Student: How can a nanobody grip a site on the bacterial ribonuclease VapC where greasy side chains lie among charged ones?

The target: MLIDTDVLIWHLRGNARAEGVIERGATKAISVVTYMEIAQGLRNKEEARRWQSLLANFDISVLQIEERVSSKAMFWMDEFALSHGLEIPDALIAATAETHGLVLLTGNSSDYRFLPGLTIKPFKP

The starting nanobody: QVQLVESGGGLVQAGGSLRLSCAASGSLSRYDPMGWYRQAPGKQRELVAAIARNGRATYADSVKGRFTLSRDNAKNTVYLQMNSLKPEDTAVYYCNVEFISPYWGQGTQVTVSS

Folding the sequences together gives this model.
């Protein structure tokens, strides 16, 4: 499964449902966009330590933006930016999930549900 | 580091209006929602409203339709417009930024007299 940024933020805040879903999940991955979004939000060394520990403890893979990912995201921006307000980070995260055949775990299902070919697992905190 | 500066509290009669503001300094990500909590004497601090950077807001059921939260991203400032105030809205109102660690303002007193 590909884990959306908001689910990881809930986990880092100590949310029990996020901890359970991530702990029980099989093969876990994130987009490099998610990695950078969390890194940008870190405020001190303790938060950085917690972030790195989460990645290591759950063996979370970081998926890069390869050409097929950026191409899919570009196509979706053309189709959905004006009609649905699709934002660049969400397009890249969703394109990563779609091109790798991964289920997207997110608490923001409404940001993604209009994207064709994307499988969403909703998260409730 | 995030620093929060609150203003706009005070005394008002029931049915009146107040506008709270909170200015944040420091870097904010699109996952750093800003919002307001309140705490009345002898009660737990409770969420009033929160707004994401993209303008999506959520409200406690007790304030829906009366309070409006808005955000000025250029100034990193949120505004809580409080209309149709009731005595039960009396509390200290705290500005909040939530990411991994919550940050709190100093609080501003709102008192609604009957």
């Amino acid at each position: 499964m590909l884990i959306d940024t908001d689910v990881l933020i809930w986990h880092l805040r100590g949310n029990a449902r996020a901890e359970g879903v991530i702990e029980r999940g099989a093969t876990k991955a994130i987009s490099v966009v998610t990695y950078m979004e969390i890194a940008q939000g870190l405020r001190n060394k303790e938060e950085a330590r917690r972030w790195q520990s989460l990645l290591a403890n759950f063996d979370i893979s970081v998926l890069q933006i390869e050409e097929r990912v950026s191409s899919k995201a570009m196509f979706w921006m053309d189709e959905f930016a004006l009609s649905h307000g699709l934002e660049i980070p969400d397009a890249l995260i969703a394109a990563t999930a779609e091109t790798h055949g991964l289920v997207l775990l997110t608490g923001n299902s409404s940001d993604y549900r209009f994207l064709p070919g994307l499988t969403i697992k909703p998260f409730k905190p | 580091q995030v620093q929060l500066v609150e203003s706009g509290g005070g005394l008002v009669q029931a049915g009146g209006s107040l506008r709270l503001s909170c200015a944040a300094s420091g870097s904010l990500s699109r996952y750093d929602p800003m919002g307001w909590y309140r705490q009345a004497p002898g009660k737990q601090r409770e969420l009033v409203a929160a707004i994401a950077r993209n303008g999506r807001a959520t409200y406690a059921d007790s304030v829906k339709g009366r309070f409006t939260l808005s955000r000025d991203n250029a100034k990193n400032t949120v505004y809580l417009q409080m209309n149709s105030l009731k005595p039960e809205d009396t509390a200290v109102y705290y500005c909040n930024v939530e990411f991994i660690s919550p940050y709190w303002g100093q609080g501003t007193q709102v008192t609604v007299s009957s």

Tutor: It has to cover nonpolar surface without leaving charges buried and unpaired. All structures and binding changes here come from computer predictions, not measurements. Numbering runs sequentially along each chain, not by an antibody scheme.

Student: What does the nanobody's Arg30→Lys/Tyr31→Phe, in CDR1, do?

Tutor: It is predicted to bind more tightly and becomes the template. The pose shifts: Lys30 keeps only the salt bridge to target Asp90, and Phe31 loses tyrosine's hold on target Thr5, Ile9 and Glu37. New contacts elsewhere, including binder Arg53 with target Asp111, may compensate.

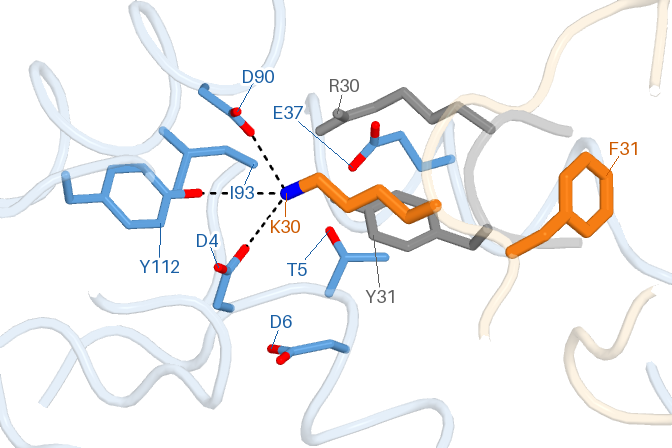
Arg30→Lys/Tyr31→Phe near target Thr5, Glu37 and Asp90, with old side chains gray, new ones orange and target residues blue. Each close-up shows one of several predicted models, with close polar atoms joined by dashes; only those that persist from model to model count as bonds in the text.

Student: And Arg53→Gln in CDR2 with Ile100→Asn in CDR3?

Tutor: Predicted binding is far weaker, with no reliable pose. Glutamine lacks the charge that paired with target Asp111, and polar asparagine probably replaces isoleucine poorly against target Leu12.

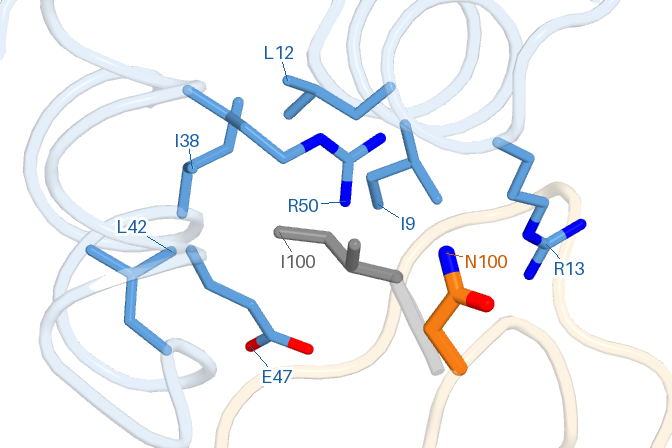
Ile100→Asn, laid onto the template's pose, near target Leu12 and Glu47.

Student: What about Arg53→Lys/Phe99→Tyr?

Tutor: The prediction hardly moves, so the template stays. Lysine preserves the bridge to target Asp111. Tyr99, in CDR3, trades phenylalanine's packing against target Ile9 and Ile38 for a hydrogen bond to the Glu37 backbone.

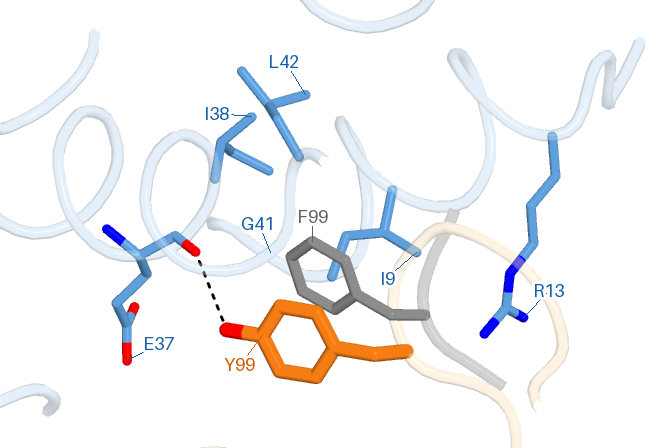
Phe99→Tyr among target Ile9, Glu37 and Ile38.

Student: Ser27→Val in CDR1, with Ser101→Phe/Tyr103→Gly in CDR3?

Tutor: That is predicted to bind far more weakly, and its placement is uncertain. Ser27 had no stable contact, but Ser101's hydrogen bond to target Glu47 and Tyr103's ring against target Arg43 are plausible losses.

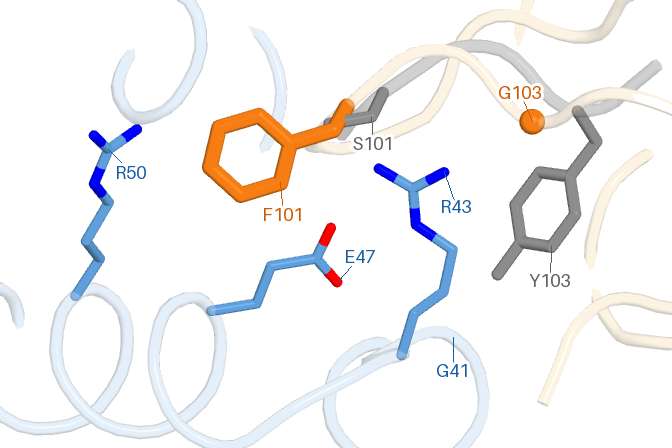
Ser101→Phe/Tyr103→Gly near target Arg43 and Glu47.

Student: How does Phe99→Asn/Tyr103→Gln fare?

Tutor: Far weaker binding is expected, without a trustworthy pose. Small polar amides probably cannot replace rings that covered target Ile9, Ile38 and Arg43.

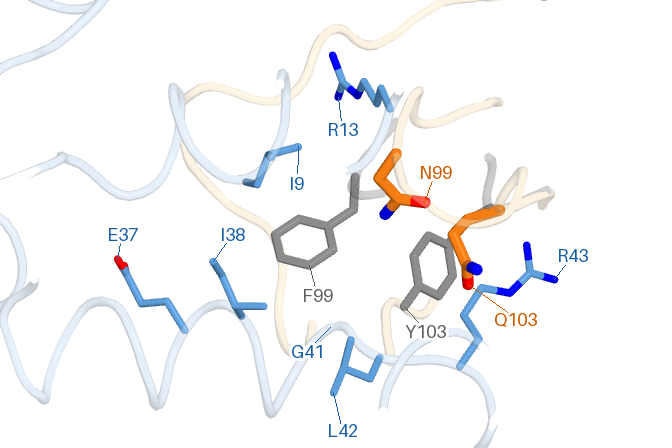
Phe99→Asn/Tyr103→Gln, overlaid on the template's pose, near target Ile9, Ile38 and Arg43.

Student: And Lys30→Arg/Asp32→Ser/Asn54→Asp?

Tutor: Predicted binding is about the same. Arg30 adds a salt bridge to target Glu37, while binder positions 32 and 99 lose backbone hydrogen bonds to target Arg13, perhaps an even trade. Position 54, in CDR2, stays clear of the target.

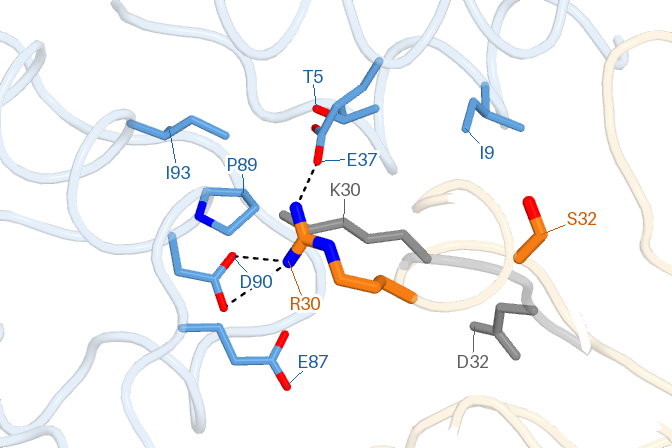
Lys30→Arg/Asp32→Ser near target Ile9, Glu37 and Asp90.

Student: What happens with Pro33→Ile/Ser101→Gln?

Tutor: This trial is predicted to bind far more tightly and becomes the template. In CDR1, Ile33 meets target Trp10 and Arg13, where proline made no lasting contact. Gln101 rests against target Glu47 instead of hydrogen bonding. The pose shifts, bringing binder Phe31 onto target Thr5 and Ile9 while the bridges to Asp90 and Asp111 break. Added nonpolar burial may explain the gain, though neither change is isolated.

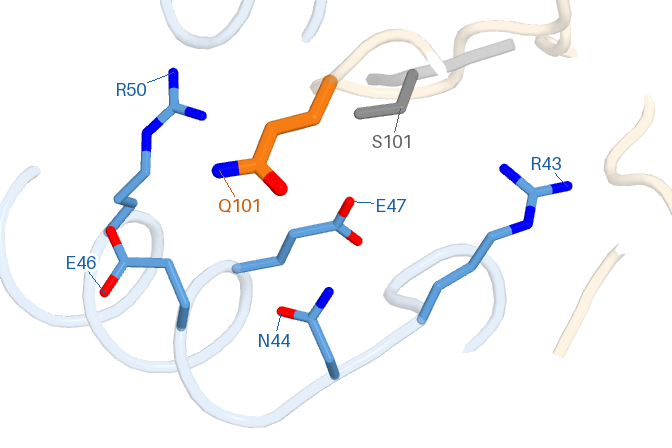
Ser101→Gln near target Glu47 and Arg50.

Student: Then Phe31→Ile/Phe99→Tyr/Tyr103→Asn?

Tutor: Modelled binding falls sharply, and no dependable pose emerges. Both phenylalanines lay against target Ile9, and Tyr103 hydrogen bonded to target Asn44 and Glu47. Losing two rings and altering the third may undo that fit.

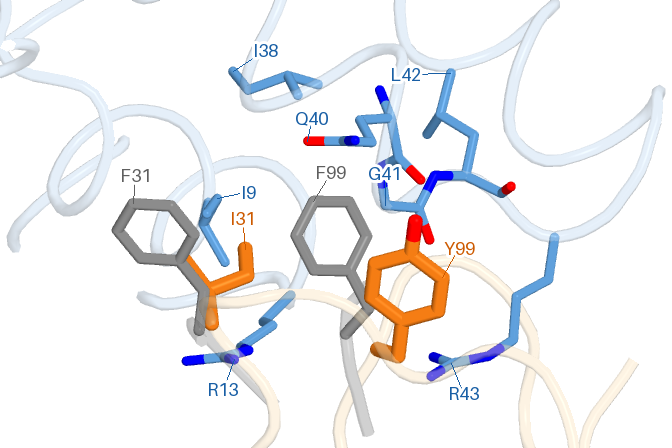
Phe31→Ile/Phe99→Tyr, placed in the template's pose, near target Ile9 and Ile38.

Student: Ser29→Gln/Phe99→Glu/Gln101→Tyr?

Tutor: It is predicted to bind much more weakly, with its position unresolved. Ser29, in CDR1, only grazed the target, and Gln101 lay against target Glu47. I suspect Glu99 most, since it brings a charge to target Ile9, Ile38 and Leu42.

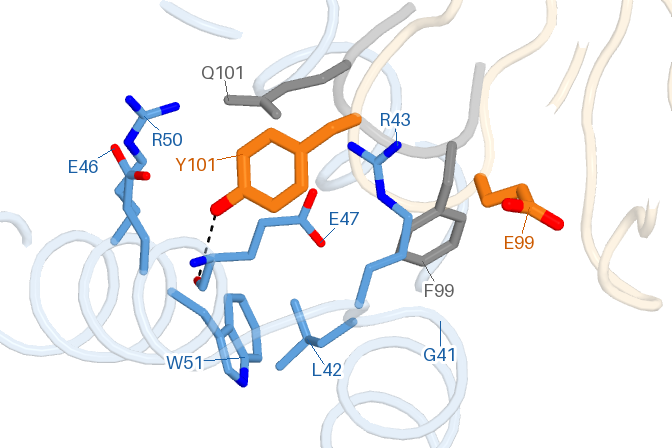
Phe99→Glu/Gln101→Tyr near target Leu42 and Glu47.

Student: What about Phe31→Tyr/Phe99→Tyr?

Tutor: Predicted binding is far weaker. Both rings keep their packing and gain hydrogen bonds, to target Glu37 and the Ile38 backbone respectively. However, binder positions 31, 98 and 99 all lose backbone hydrogen bonds to target Arg13. That may be the cost, since Tyr99 was tolerated on an earlier template.

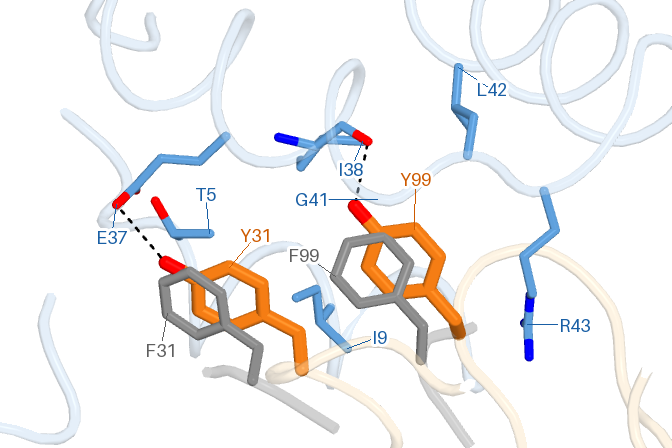
Phe31→Tyr/Phe99→Tyr near target Ile9, Glu37 and Ile38.

Student: And Leu28→Thr/Ile100→Leu/Tyr103→Gly?

Tutor: The model predicts much weaker binding and cannot settle on a pose. Leu28, in CDR1, only brushed target Arg43. Leucine's different branching may fit target Leu12 less well, and glycine removes the ring against Arg43.

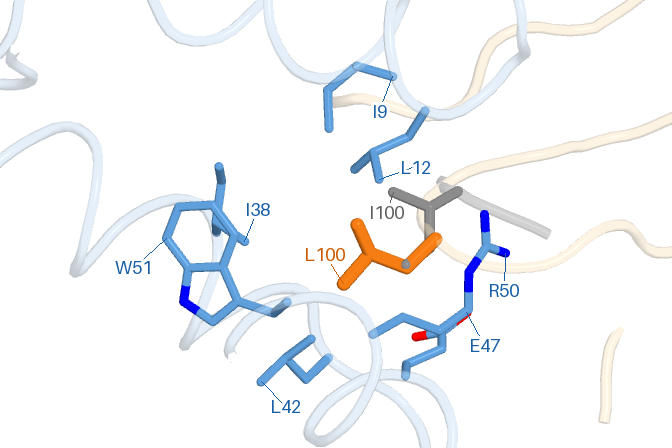
Ile100→Leu near target Leu12, Leu42 and Glu47.

Student: What does Leu28→Tyr/Arg53→Tyr/Gln101→Ser give?

Tutor: A design predicted to bind more tightly, which becomes the template. Ser101's hydroxyl, able to both donate and accept, hydrogen bonds to target Glu47 and Arg50, and binder Ile100 gains a backbone bond to Arg50. Binder Lys30 switches from target Glu37 to Glu87. Neither new tyrosine makes much contact, so serine is the likeliest contributor, though not tested alone.

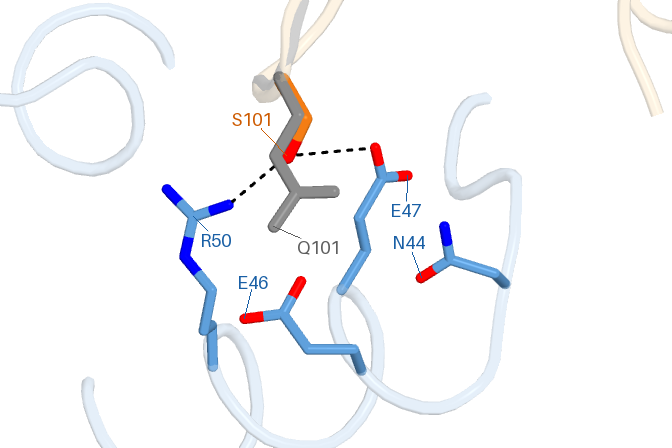
Gln101→Ser near target Glu47 and Arg50.

Student: Ser27→Gly/Phe31→Val?

Tutor: Much weaker binding is predicted. Glycine gives up serine's hydrogen bonds to target Arg43, and the smaller Val31 keeps target Ile9 but leaves Thr5 and Glu37 for Asp6 and Trp10. The pose shifts, breaking salt bridges from binder Lys30 and Asp32.

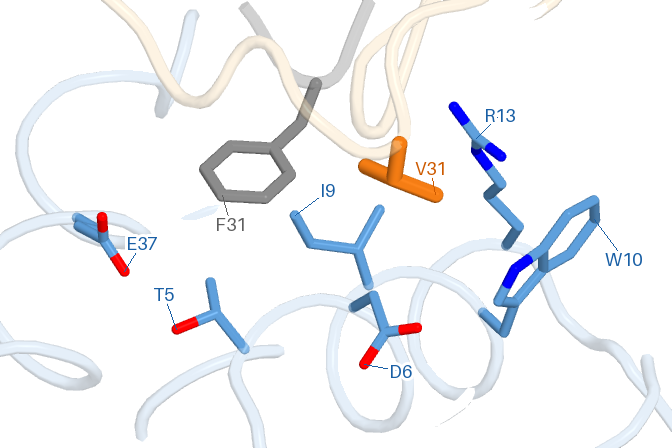
Phe31→Val near target Thr5, Ile9 and Trp10.

Student: How about Ile33→Tyr/Phe99→Met?

Tutor: Computed binding drops steeply, leaving no credible pose. Tyrosine may be too bulky where isoleucine met target Trp10, and flexible methionine may not reproduce the flat ring against target Ile9 and Leu42.

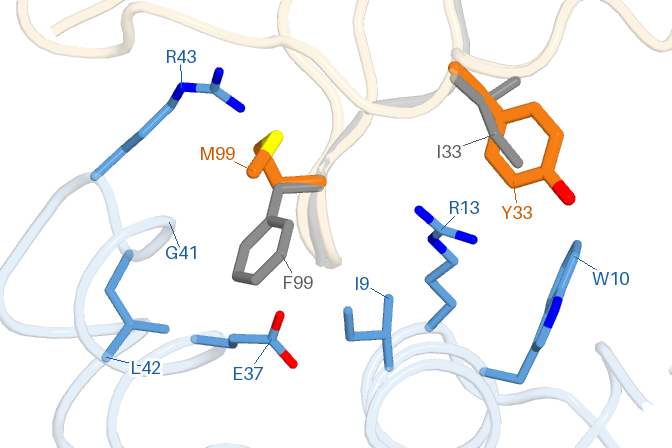
Ile33→Tyr/Phe99→Met, superimposed on the template's pose, near target Trp10 and Leu42.

Student: And Phe99→Asn/Ser101→Gly?

Tutor: This is expected to bind far more weakly, with uncertain docking. It removes both the ring covering the target's nonpolar patch and the hydroxyl linking target Glu47 and Arg50, and either could matter.

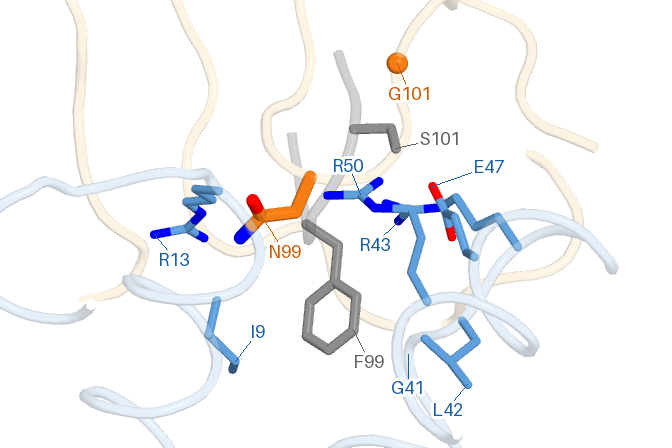
Phe99→Asn/Ser101→Gly, laid onto the template's pose, near target Ile9, Glu47 and Arg50.

Student: What of Tyr28→Phe/Phe31→Tyr?

Tutor: Predicted binding is essentially unchanged, and the template stays. Position 28 still only skims target Arg43. Tyr31 retains the packing, adds a hydrogen bond to target Glu37 and this time keeps the backbone bond to Arg13, so either ring seems acceptable here.

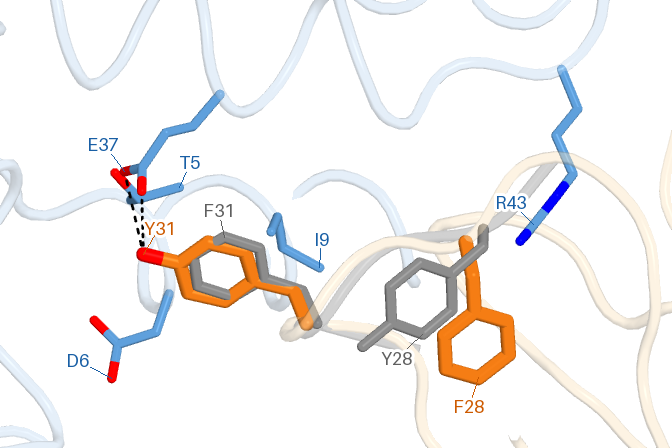
Tyr28→Phe/Phe31→Tyr near target Ile9, Glu37 and Arg43.

Student: Ser101→His/Tyr103→Lys?

Tutor: It is predicted to bind far more weakly, and the pose is unreliable. Histidine may not reproduce serine's bonds to target Glu47 and Arg50, while lysine puts a positive charge where tyrosine lay against target Arg43.

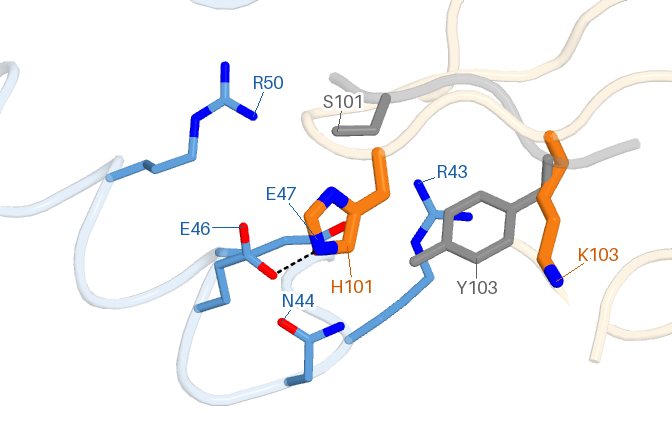
Ser101→His/Tyr103→Lys near target Arg43, Glu47 and Arg50.

Student: And Tyr28→Val/Asp32→Ser/Tyr103→Gly?

Tutor: Predicted binding weakens greatly, with no convincing placement. All three positions faced target Arg43, Tyr28 only lightly. Losing Asp32's salt bridge and Tyr103's ring together probably leaves that arginine poorly held.

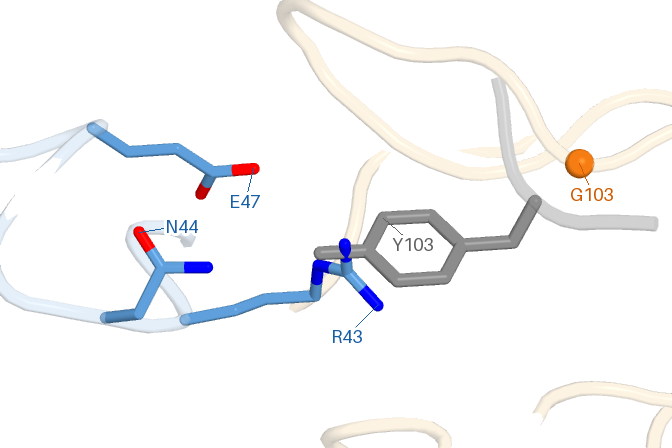
Tyr103→Gly near target Arg43 and Asn44.

Student: What about Asp32→Asn/Phe99→Leu?

Tutor: Binding is modelled as far weaker, and the arrangement is in doubt. Neutral asparagine cannot form the salt bridge to target Arg43, and leucine, although nonpolar, may cover less of target Ile9 and Ile38 than phenylalanine.

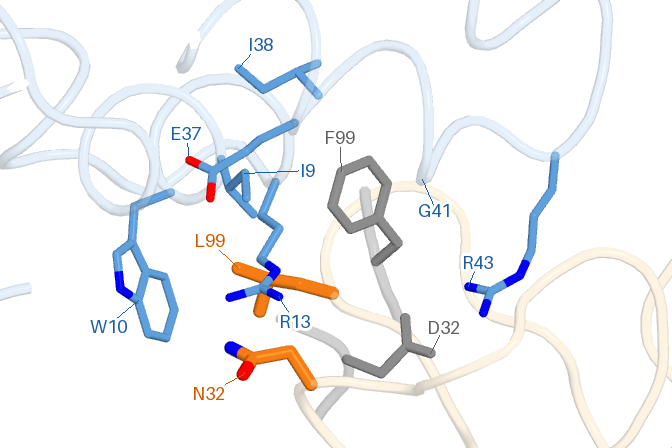
Asp32→Asn/Phe99→Leu, set in the template's pose, near target Ile9, Ile38 and Arg43.

Student: Which design comes out best?

Tutor: The template carrying Leu28→Tyr/Arg30→Lys/Tyr31→Phe/Pro33→Ile/Arg53→Tyr, with position 101 back at serine. It is predicted to bind far more tightly than the start, with a confidently modelled interface.

Its sequence: QVQLVESGGGLVQAGGSLRLSCAASGSYSKFDIMGWYRQAPGKQRELVAAIAYNGRATYADSVKGRFTLSRDNAKNTVYLQMNSLKPEDTAVYYCNVEFISPYWGQGTQVTVSS

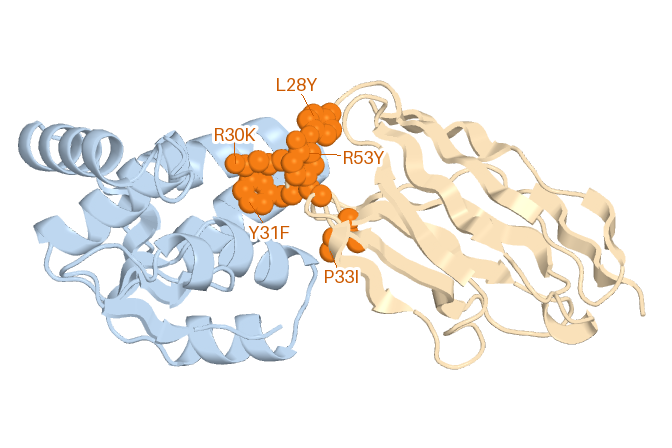
The final complex, with the target pale blue, the binder pale orange and side chains differing from the start as orange spheres.

Student: So what does this target want from a binder?

Tutor: The predictions favor a nonpolar core: binder Phe99 over target Ile9, Ile38, Gly41 and Leu42, an aromatic ring at 31 beside it, Ile33 against target Trp10 and Ile100 against target Leu12. Backbone hydrogen bonds to target Arg13 appear to secure it.

Around that core, they favor binder Ser101 between target Glu47 and Arg50, and binder Ser27, Asp32 and Tyr103 around target Arg43. Binder Lys30 pairs with target Glu87, while positions 28 and 53 make little contact.

They argue against nonaromatic residues at 31, 99 or 103, and against tyrosines at both 31 and 99. Since every trial combines changes, these preferences remain inferences.